Side-chain chemistry of a nanobody against a bacterial mRNA interferase

How does a binder cover a surface where greasy side chains lie among charged ones? Burying hydrocarbon is generally favorable, but a charged or polar group that gives up its water needs a partner in return. That was the problem posed by a site on a bacterial mRNA interferase, built from strands and loops and approached here with a nanobody. All the structures were computed, and every statement about binding was inferred from them, with nothing measured.

The target sequence was: MELNRGDIVIVNLYPKKGDEVGKIRPAVIISGNDENSILDTVILLPFSTDLLDDMFPYRLRIEKRDNLKENSDILINQIRTLSKTRIKEKIAKLSNEEYDLVIQALCKNFQ

The starting nanobody was: QVQLQESGGGLVQAGGSLRLSCTTSGRTFDSLSMSWFRQAPGEEREFVGAISSNGGSTYYADSVKGRFTISRDNAKNTFYLQMNSLKTEDTAVYYCAAGDYFVGGNADYYEYWGQGTQVTVSS

In silico complex, binder last:
């Protein structure tokens, strides 16, 4: 399966621990396409349907689209590196503008 | 771990109604998304419908829209499938499945399953 930055995918986040989100859920690929083509892993941010308003840069709201069935918050502060074998399918994609906002939010969390 | 147990299956005449229950244990109930699937003999498991973990959104297969309703009762740790206007093609074993997020109608995406309850709709 070809994985590109901004792809929204179904992932297995097993095992669930502490404050981490559950086992199967949507997430967005944030790693660059060179890394995505070479490594056995990708870097991603999981989604939640427990929506919290005004949480930028810790959350970024996106609307449902394609096979993403629910409006979601991207959990900017729950960055994960996962094996590609945990990725089940591609279901949607961020716009370039949305991807840029995700990266902006992520960078703000390290400043 | 999540443990699931269905109940309420049985024999019903076409046009009739039946309510299935799925009781959960082992985790906080209000953090679960629940899906109903069914399987007739010789067929693949078919998605029936789902309710999101917060109880706000329900989703249904086209074959059951307007006839089936999913709900939850947090006090009883129970999900319900209300089946109205039943047809002979609704005959199947009905399963509940659980996760933290509704991820669509692919049965392979669900880790926790009940044992199933038989629904038979006679003409």
């Amino acid at each position: 399966m070809e994985l590109n930055r901004g792809d929204i995918v179904i992932v297995n986040l097993y095992p669930k621990k502490g404050d981490e989100v559950g086992k199967i859920r949507p997430a967005v690929i944030i790693s660059g396409n060179d890394e995505n083509s070479i490594l056995d892993t990708v870097i991603l941010l999981p989604f939640s349907t427990d929506l919290l308003d005004d949480m930028f840069p810790y959350r970024l709201r996106i609307e449902k689209r394609d096979n993403l069935k629910e409006n979601s918050d991207i959990l900017i502060n729950q960055i994960r590196t996962l094996s590609k074998t945990r990725i089940k399918e591609k279901i949607a994609k961020l716009s370039n503008e949305e991807y840029d906002l995700v990266i902006q939010a992520l960078c703000k969390n390290f400043q | 771990q999540v443990q699931l147990q269905e109940s309420g299956g049985g024999l019903v005449q076409a046009g009739g109604s039946l309510r299935l229950s799925c009781t959960t244990s082992g985790r906080t109930f209000d953090s679960l998304s629940m899906s109903w699937f069914r399987q007739a003999p010789g067929e693949e498991r078919e998605f029936v419908g789902a309710i999101s973990s917060n109880g706000g959104s329900t989703y249904y297969a086209d074959s059951v829209k307007g006839r089936f309703t999913i709900s939850r009762d947090n006090a009883k740790n129970t999900f319900y499938l209300q089946m109205n206007s039943l047809k002979t093609e609704d005959t199947a074993v009905y399963y509940c499945a659980a996760g933290d997020y509704f991820v669509g109608g692919n049965a392979d995406y669900y880790e926790y399953w009940g044992q199933g309850t038989q629904v038979t709709v006679s003409s």

Residues are numbered sequentially along each chain, without an antibody numbering scheme. At the start, the nanobody leaned on its third binding loop, CDR3. Its Tyr101 lay against target residues Arg25, Pro26, Phe47, Ser48 and Thr49 and hydrogen-bonded to Ser72. Its Phe102 met the target's Lys69, while its Val103 and Tyr109 shared the target's Ile10 and Ile24. Tyr109 also reached the target's Lys88 and Glu89, hydrogen-bonding to the latter. Each variant was built on, and compared with, the best design up to that point, which I will call the working design.

The Phe102→Arg variant showed a large loss of predicted affinity. The phenylalanine ring had rested against the target's Lys69, and with arginine the complex could not be modelled reliably. Placing a positive charge beside a lysine was a plausible cause.

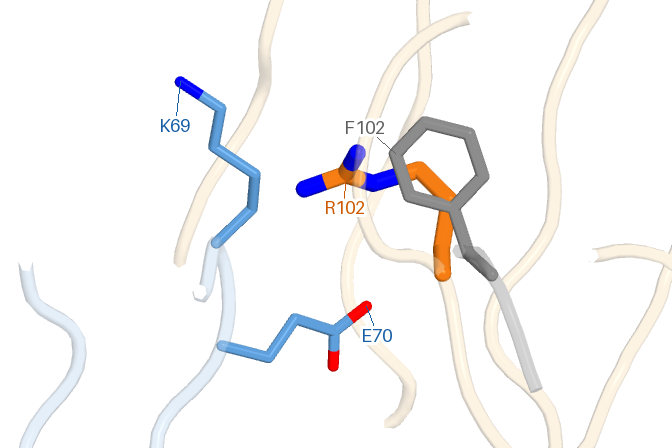
Phe102→Arg, with the old side chain in gray, the new one in orange, and target residues Lys69 and Glu70 in blue. Only one of the repeated predictions is pictured each time, with dashes for its possible hydrogen bonds; some don't hold up in repeat predictions, and the text doesn't count them.

When Val103→Trp was assessed, it was predicted to bind less strongly than the working design. Valine had sat on the target's Ile10 and Ile24, whereas the variant found no dependable placement. Tryptophan is hydrophobic too, so the trouble probably lay in its broad, rigid ring.

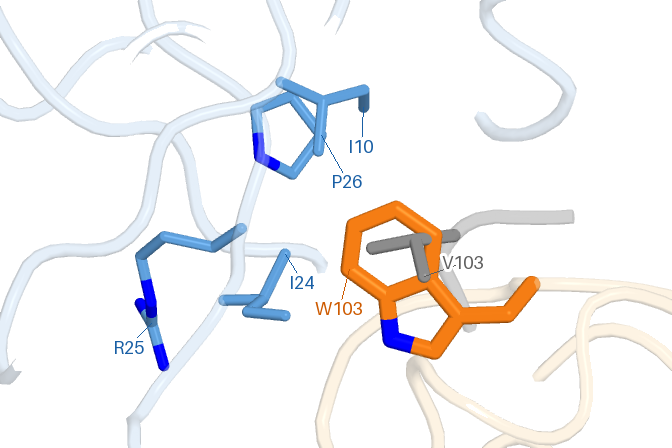
Val103→Trp beside target residues Ile10, Ile24, Arg25 and Pro26.

For Phe102→His, the computed verdict was a setback. No trustworthy structure emerged to show what became of the contact with the target's Lys69. Histidine keeps a ring, but a smaller and more polar one, which may have made a poorer cover for the hydrocarbon stem of lysine.

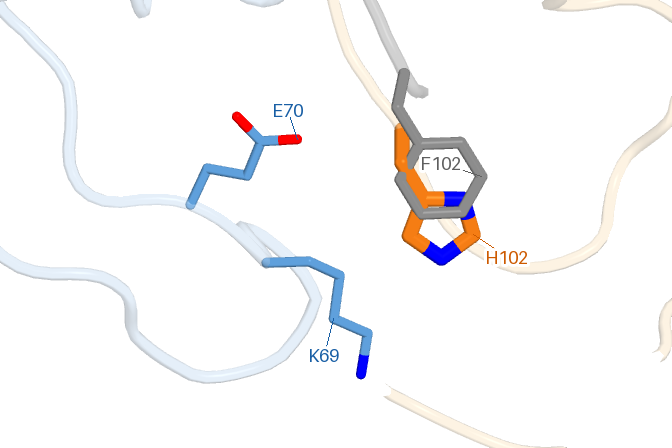
Phe102→His beside target residues Lys69 and Glu70.

The Val103→Met variant lost predicted affinity. Its position on the target was uncertain, so any explanation is tentative. A flexible, unbranched chain may have settled on the target's Ile10 and Ile24 less readily than branched valine did.

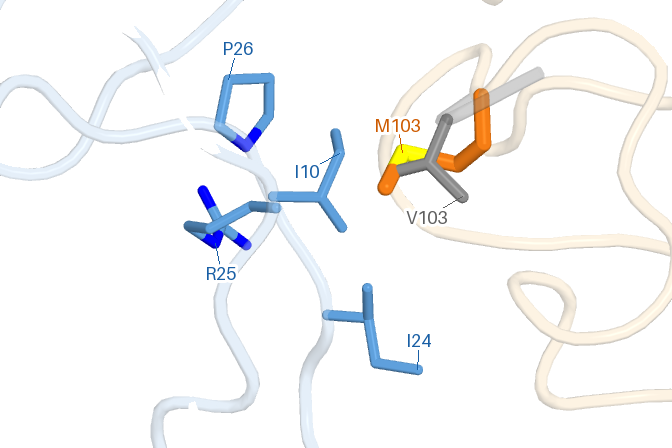
Val103→Met with target residues Ile10, Ile24, Arg25 and Pro26.

With Asn54→Leu, in CDR2, the nanobody was predicted to bind far less strongly than the working design. Asparagine had only grazed the target's Thr49, and the variant gave no reliable complex, so the contacts did not explain so large a drop. Perhaps this part of the loop needed a polar residue.

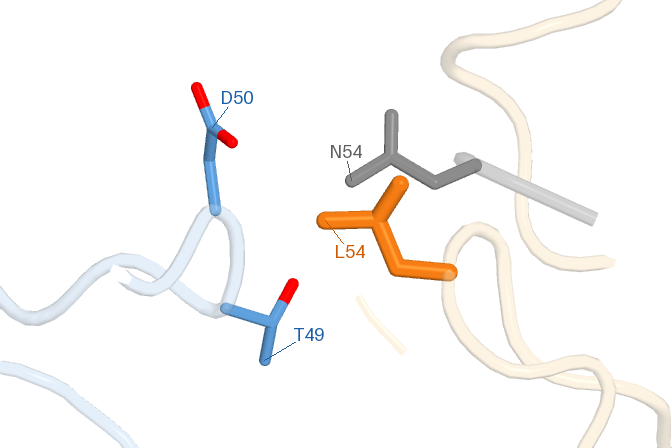
Asn54→Leu near target residues Thr49 and Asp50.

Val103→Leu came out as a predicted improvement and became the working design. Leucine kept the contacts with the target's Ile10 and Ile24 and extended to Pro26. Elsewhere, hydrogen bonds appeared from the binder's Ser57 to the target's Lys64, and from the binder's Tyr101 to the target backbone at Ser48. One more carbon and a branched tip seemed to fill this hydrophobic patch better.

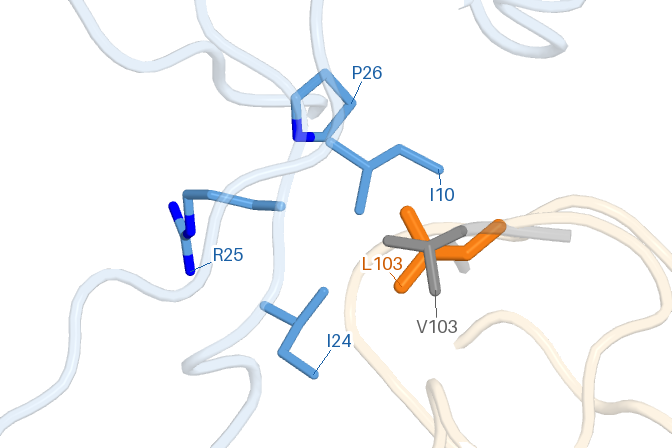
Val103→Leu beside target residues Ile10, Ile24, Arg25 and Pro26.

The Gly55→Asp variant gained predicted affinity, and the substitution was carried forward alongside Leu103. Glycine at this CDR2 position had made no consistent contact, whereas aspartate formed a salt bridge with the target's Lys64. Giving that lysine an oppositely charged partner was the likely benefit.

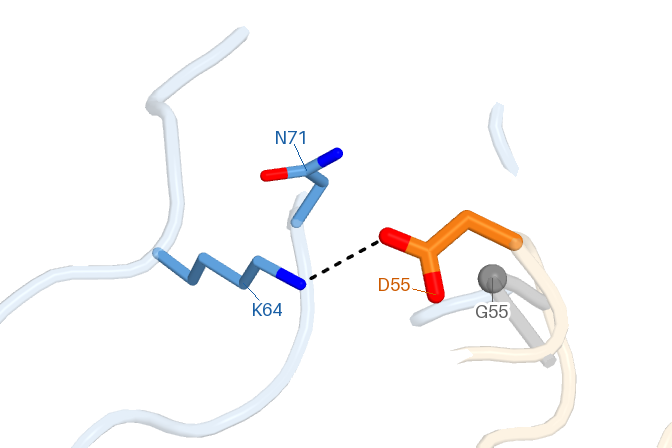
Gly55→Asp near target residues Lys64 and Asn71.

Binding was then assessed for Tyr59→Arg, and it was predicted to be far weaker than that of the working design. This CDR2 tyrosine had hydrogen-bonded to the target's Lys64 and to the backbone of Lys69, while also lying against Lys69. Arginine kept only the packing, and a new hydrogen bond from the binder's Ser52 to the target's Glu70 did not compensate. Both the lost bonds and a positive charge near these lysines probably hurt.

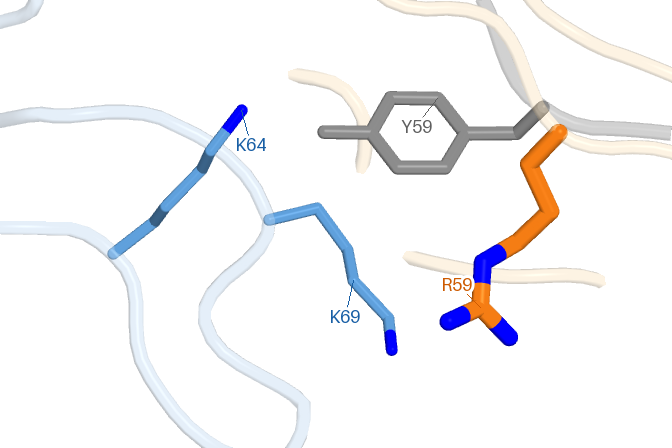
Tyr59→Arg with target residues Lys64 and Lys69.

Asp55→Asn amounted to a setback in the predictions. The salt bridge gave way to glancing contact with the target's Lys64 and Asn71. Because asparagine is nearly the shape of aspartate but neutral, the comparison suggested that charge was what mattered here.

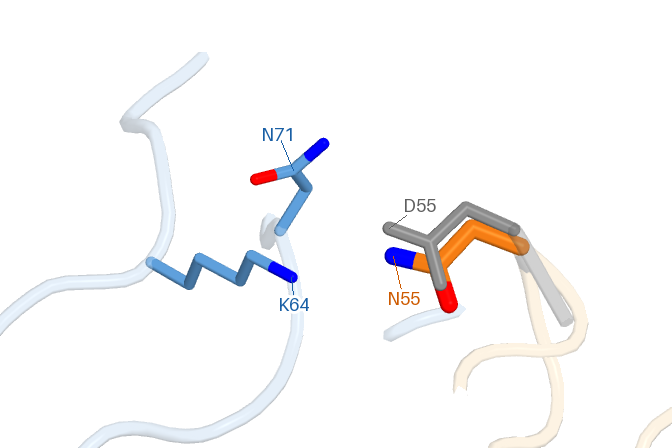
Asp55→Asn near target residues Lys64 and Asn71.

The Asp108→Trp variant showed a loss of predicted affinity. At this CDR3 position, aspartate and tryptophan alike merely brushed the target's Ile24. The large ring bought no new packing, and the contacts left the decline itself unexplained.

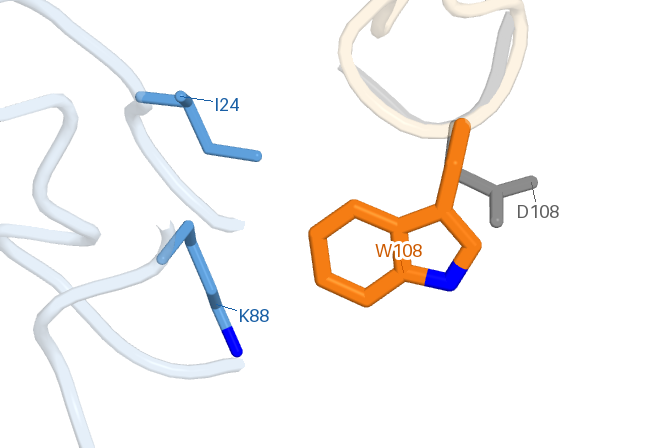
Asp108→Trp beside target residues Ile24 and Lys88.

With Asp100→Thr, the nanobody was expected to bind less strongly than the working design. This CDR3 aspartate had formed salt bridges with the target's Lys23 and Arg25. Threonine lost them while keeping the hydrogen bond from its own backbone to the target's Thr49, which pointed to the negative charge as the missing ingredient.

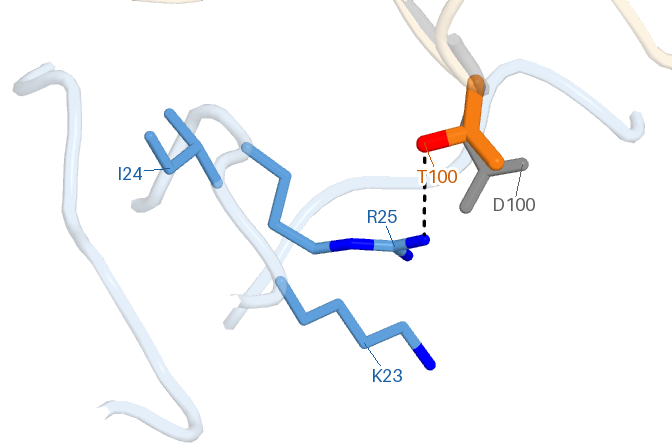
Asp100→Thr with target residues Lys23, Ile24 and Arg25.

For Leu103→Ile, the modelled result was a setback. Both isomers touched the target's Ile10, Ile24 and Pro26, so the identity of the partners could not account for it. Isoleucine, like valine, branches next to the backbone, and leucine's more distant branch may simply have fitted better.

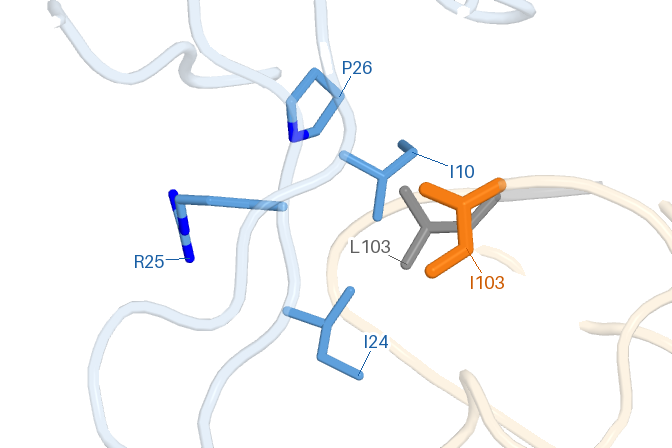
Leu103→Ile beside target residues Ile10, Ile24, Arg25 and Pro26.

The Ser52→Thr variant brought a gain in predicted affinity and became the working design. Both residues lay against the target's Glu70 from CDR2. Meanwhile, the binder's Tyr59 lost its hydrogen bond to the target backbone at Lys69, and the binder's Phe102 stopped packing against Glu70. These changes did not explain the gain, although threonine's extra methyl group might have steadied the loop.

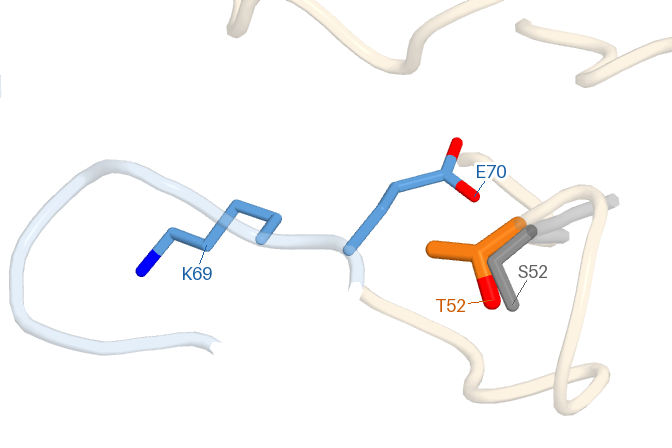
Ser52→Thr near target residues Lys69 and Glu70.

When Tyr101→Phe was assessed, it was predicted to bind about as strongly as the working design, and tyrosine stayed. The ring still met the target's Arg25, Pro26, Phe47, Ser48 and Thr49, but contact with Glu70 disappeared, as did the hydrogen bonds to Ser72 and the Ser48 backbone. The ring apparently did most of the work, with the hydroxyl's bonds perhaps only repaying the cost of leaving water.

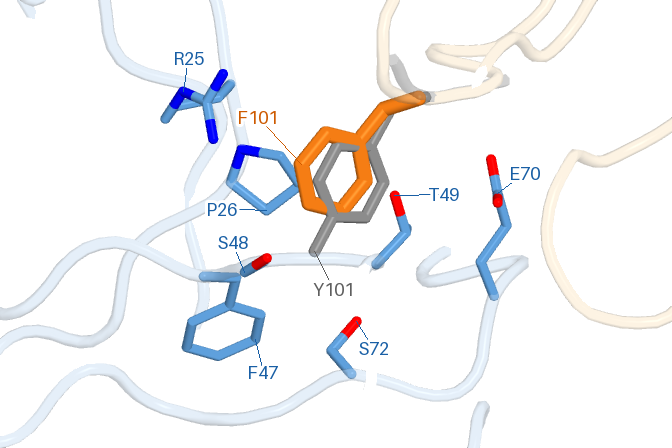
Tyr101→Phe among target residues Arg25, Pro26, Phe47, Ser48, Thr49, Glu70 and Ser72.

Asn54→Ser came out as a neutral change in the predictions and was not kept. By now, asparagine was hydrogen-bonding through its backbone to the target's Glu70, and also bonding to the target backbone at Asn71. Serine preserved these links, added a hydrogen bond to Glu70 and nestled against both residues. The extra contacts brought no evident advantage, and either small polar residue seemed to serve.

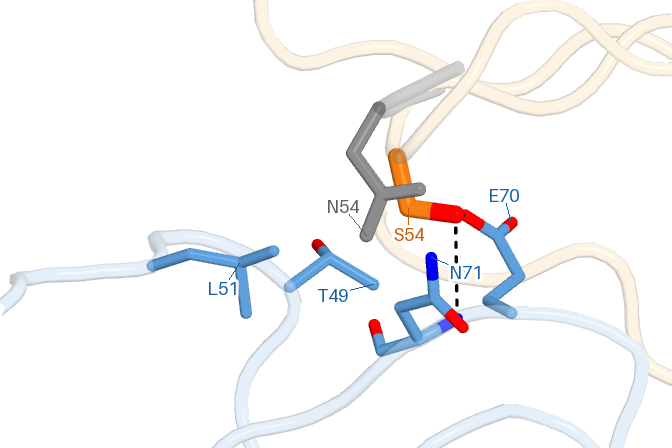
Asn54→Ser with target residues Thr49, Leu51, Glu70 and Asn71.

The Ser53→Asn variant was roughly at parity in predicted affinity, so serine remained. This CDR2 position kept its backbone hydrogen bond to the target's Glu70, while its side chain switched partners from Glu70 to Thr49. A salt bridge also appeared between the binder's Glu111 and the target's Lys16. The gains and the loss may have cancelled.

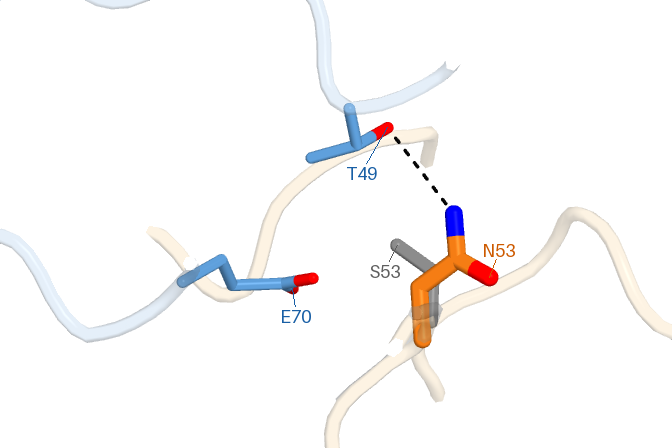
Ser53→Asn near target residues Thr49 and Glu70.

The best design overall combined Val103→Leu, Gly55→Asp and Ser52→Thr. It ranked far above the start in predicted binding, and its interface was modelled with moderate confidence.

Its sequence was: QVQLQESGGGLVQAGGSLRLSCTTSGRTFDSLSMSWFRQAPGEEREFVGAITSNDGSTYYADSVKGRFTISRDNAKNTFYLQMNSLKTEDTAVYYCAAGDYFLGGNADYYEYWGQGTQVTVSS

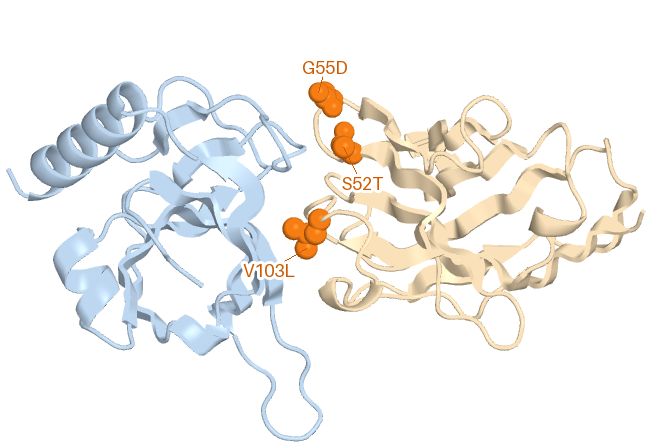
The whole final complex, with the target in pale blue, the binder in pale orange, and the side chains of binder residues Thr52, Asp55 and Leu103 as orange spheres.

So what did this target want from a binder? In CDR3, the predictions favored an aromatic ring at 101, with or without a hydroxyl, phenylalanine at 102 against the target's Lys69, and leucine at 103 on the target's Ile10, Ile24 and Pro26. Around that core they favored negative charge, with the binder's Asp100 facing the target's Arg25 and its Asp55 facing Lys64. In CDR2, they favored threonine at 52 and accepted small polar residues at 53 and 54, all beside the target's Glu70, with tyrosine at 59 against Lys69. The binder's Tyr109 and Glu111 also touched the target but were never varied.

The predictions argued against arginine at binder positions 59 and 102, near the target's lysines, and against neutralizing Asp55 or Asp100. They also disfavored histidine at 102, leucine at 54 and tryptophan at 108. At 103, hydrophobic character alone was not enough, since valine, isoleucine, methionine and tryptophan all fell short of leucine in predicted binding.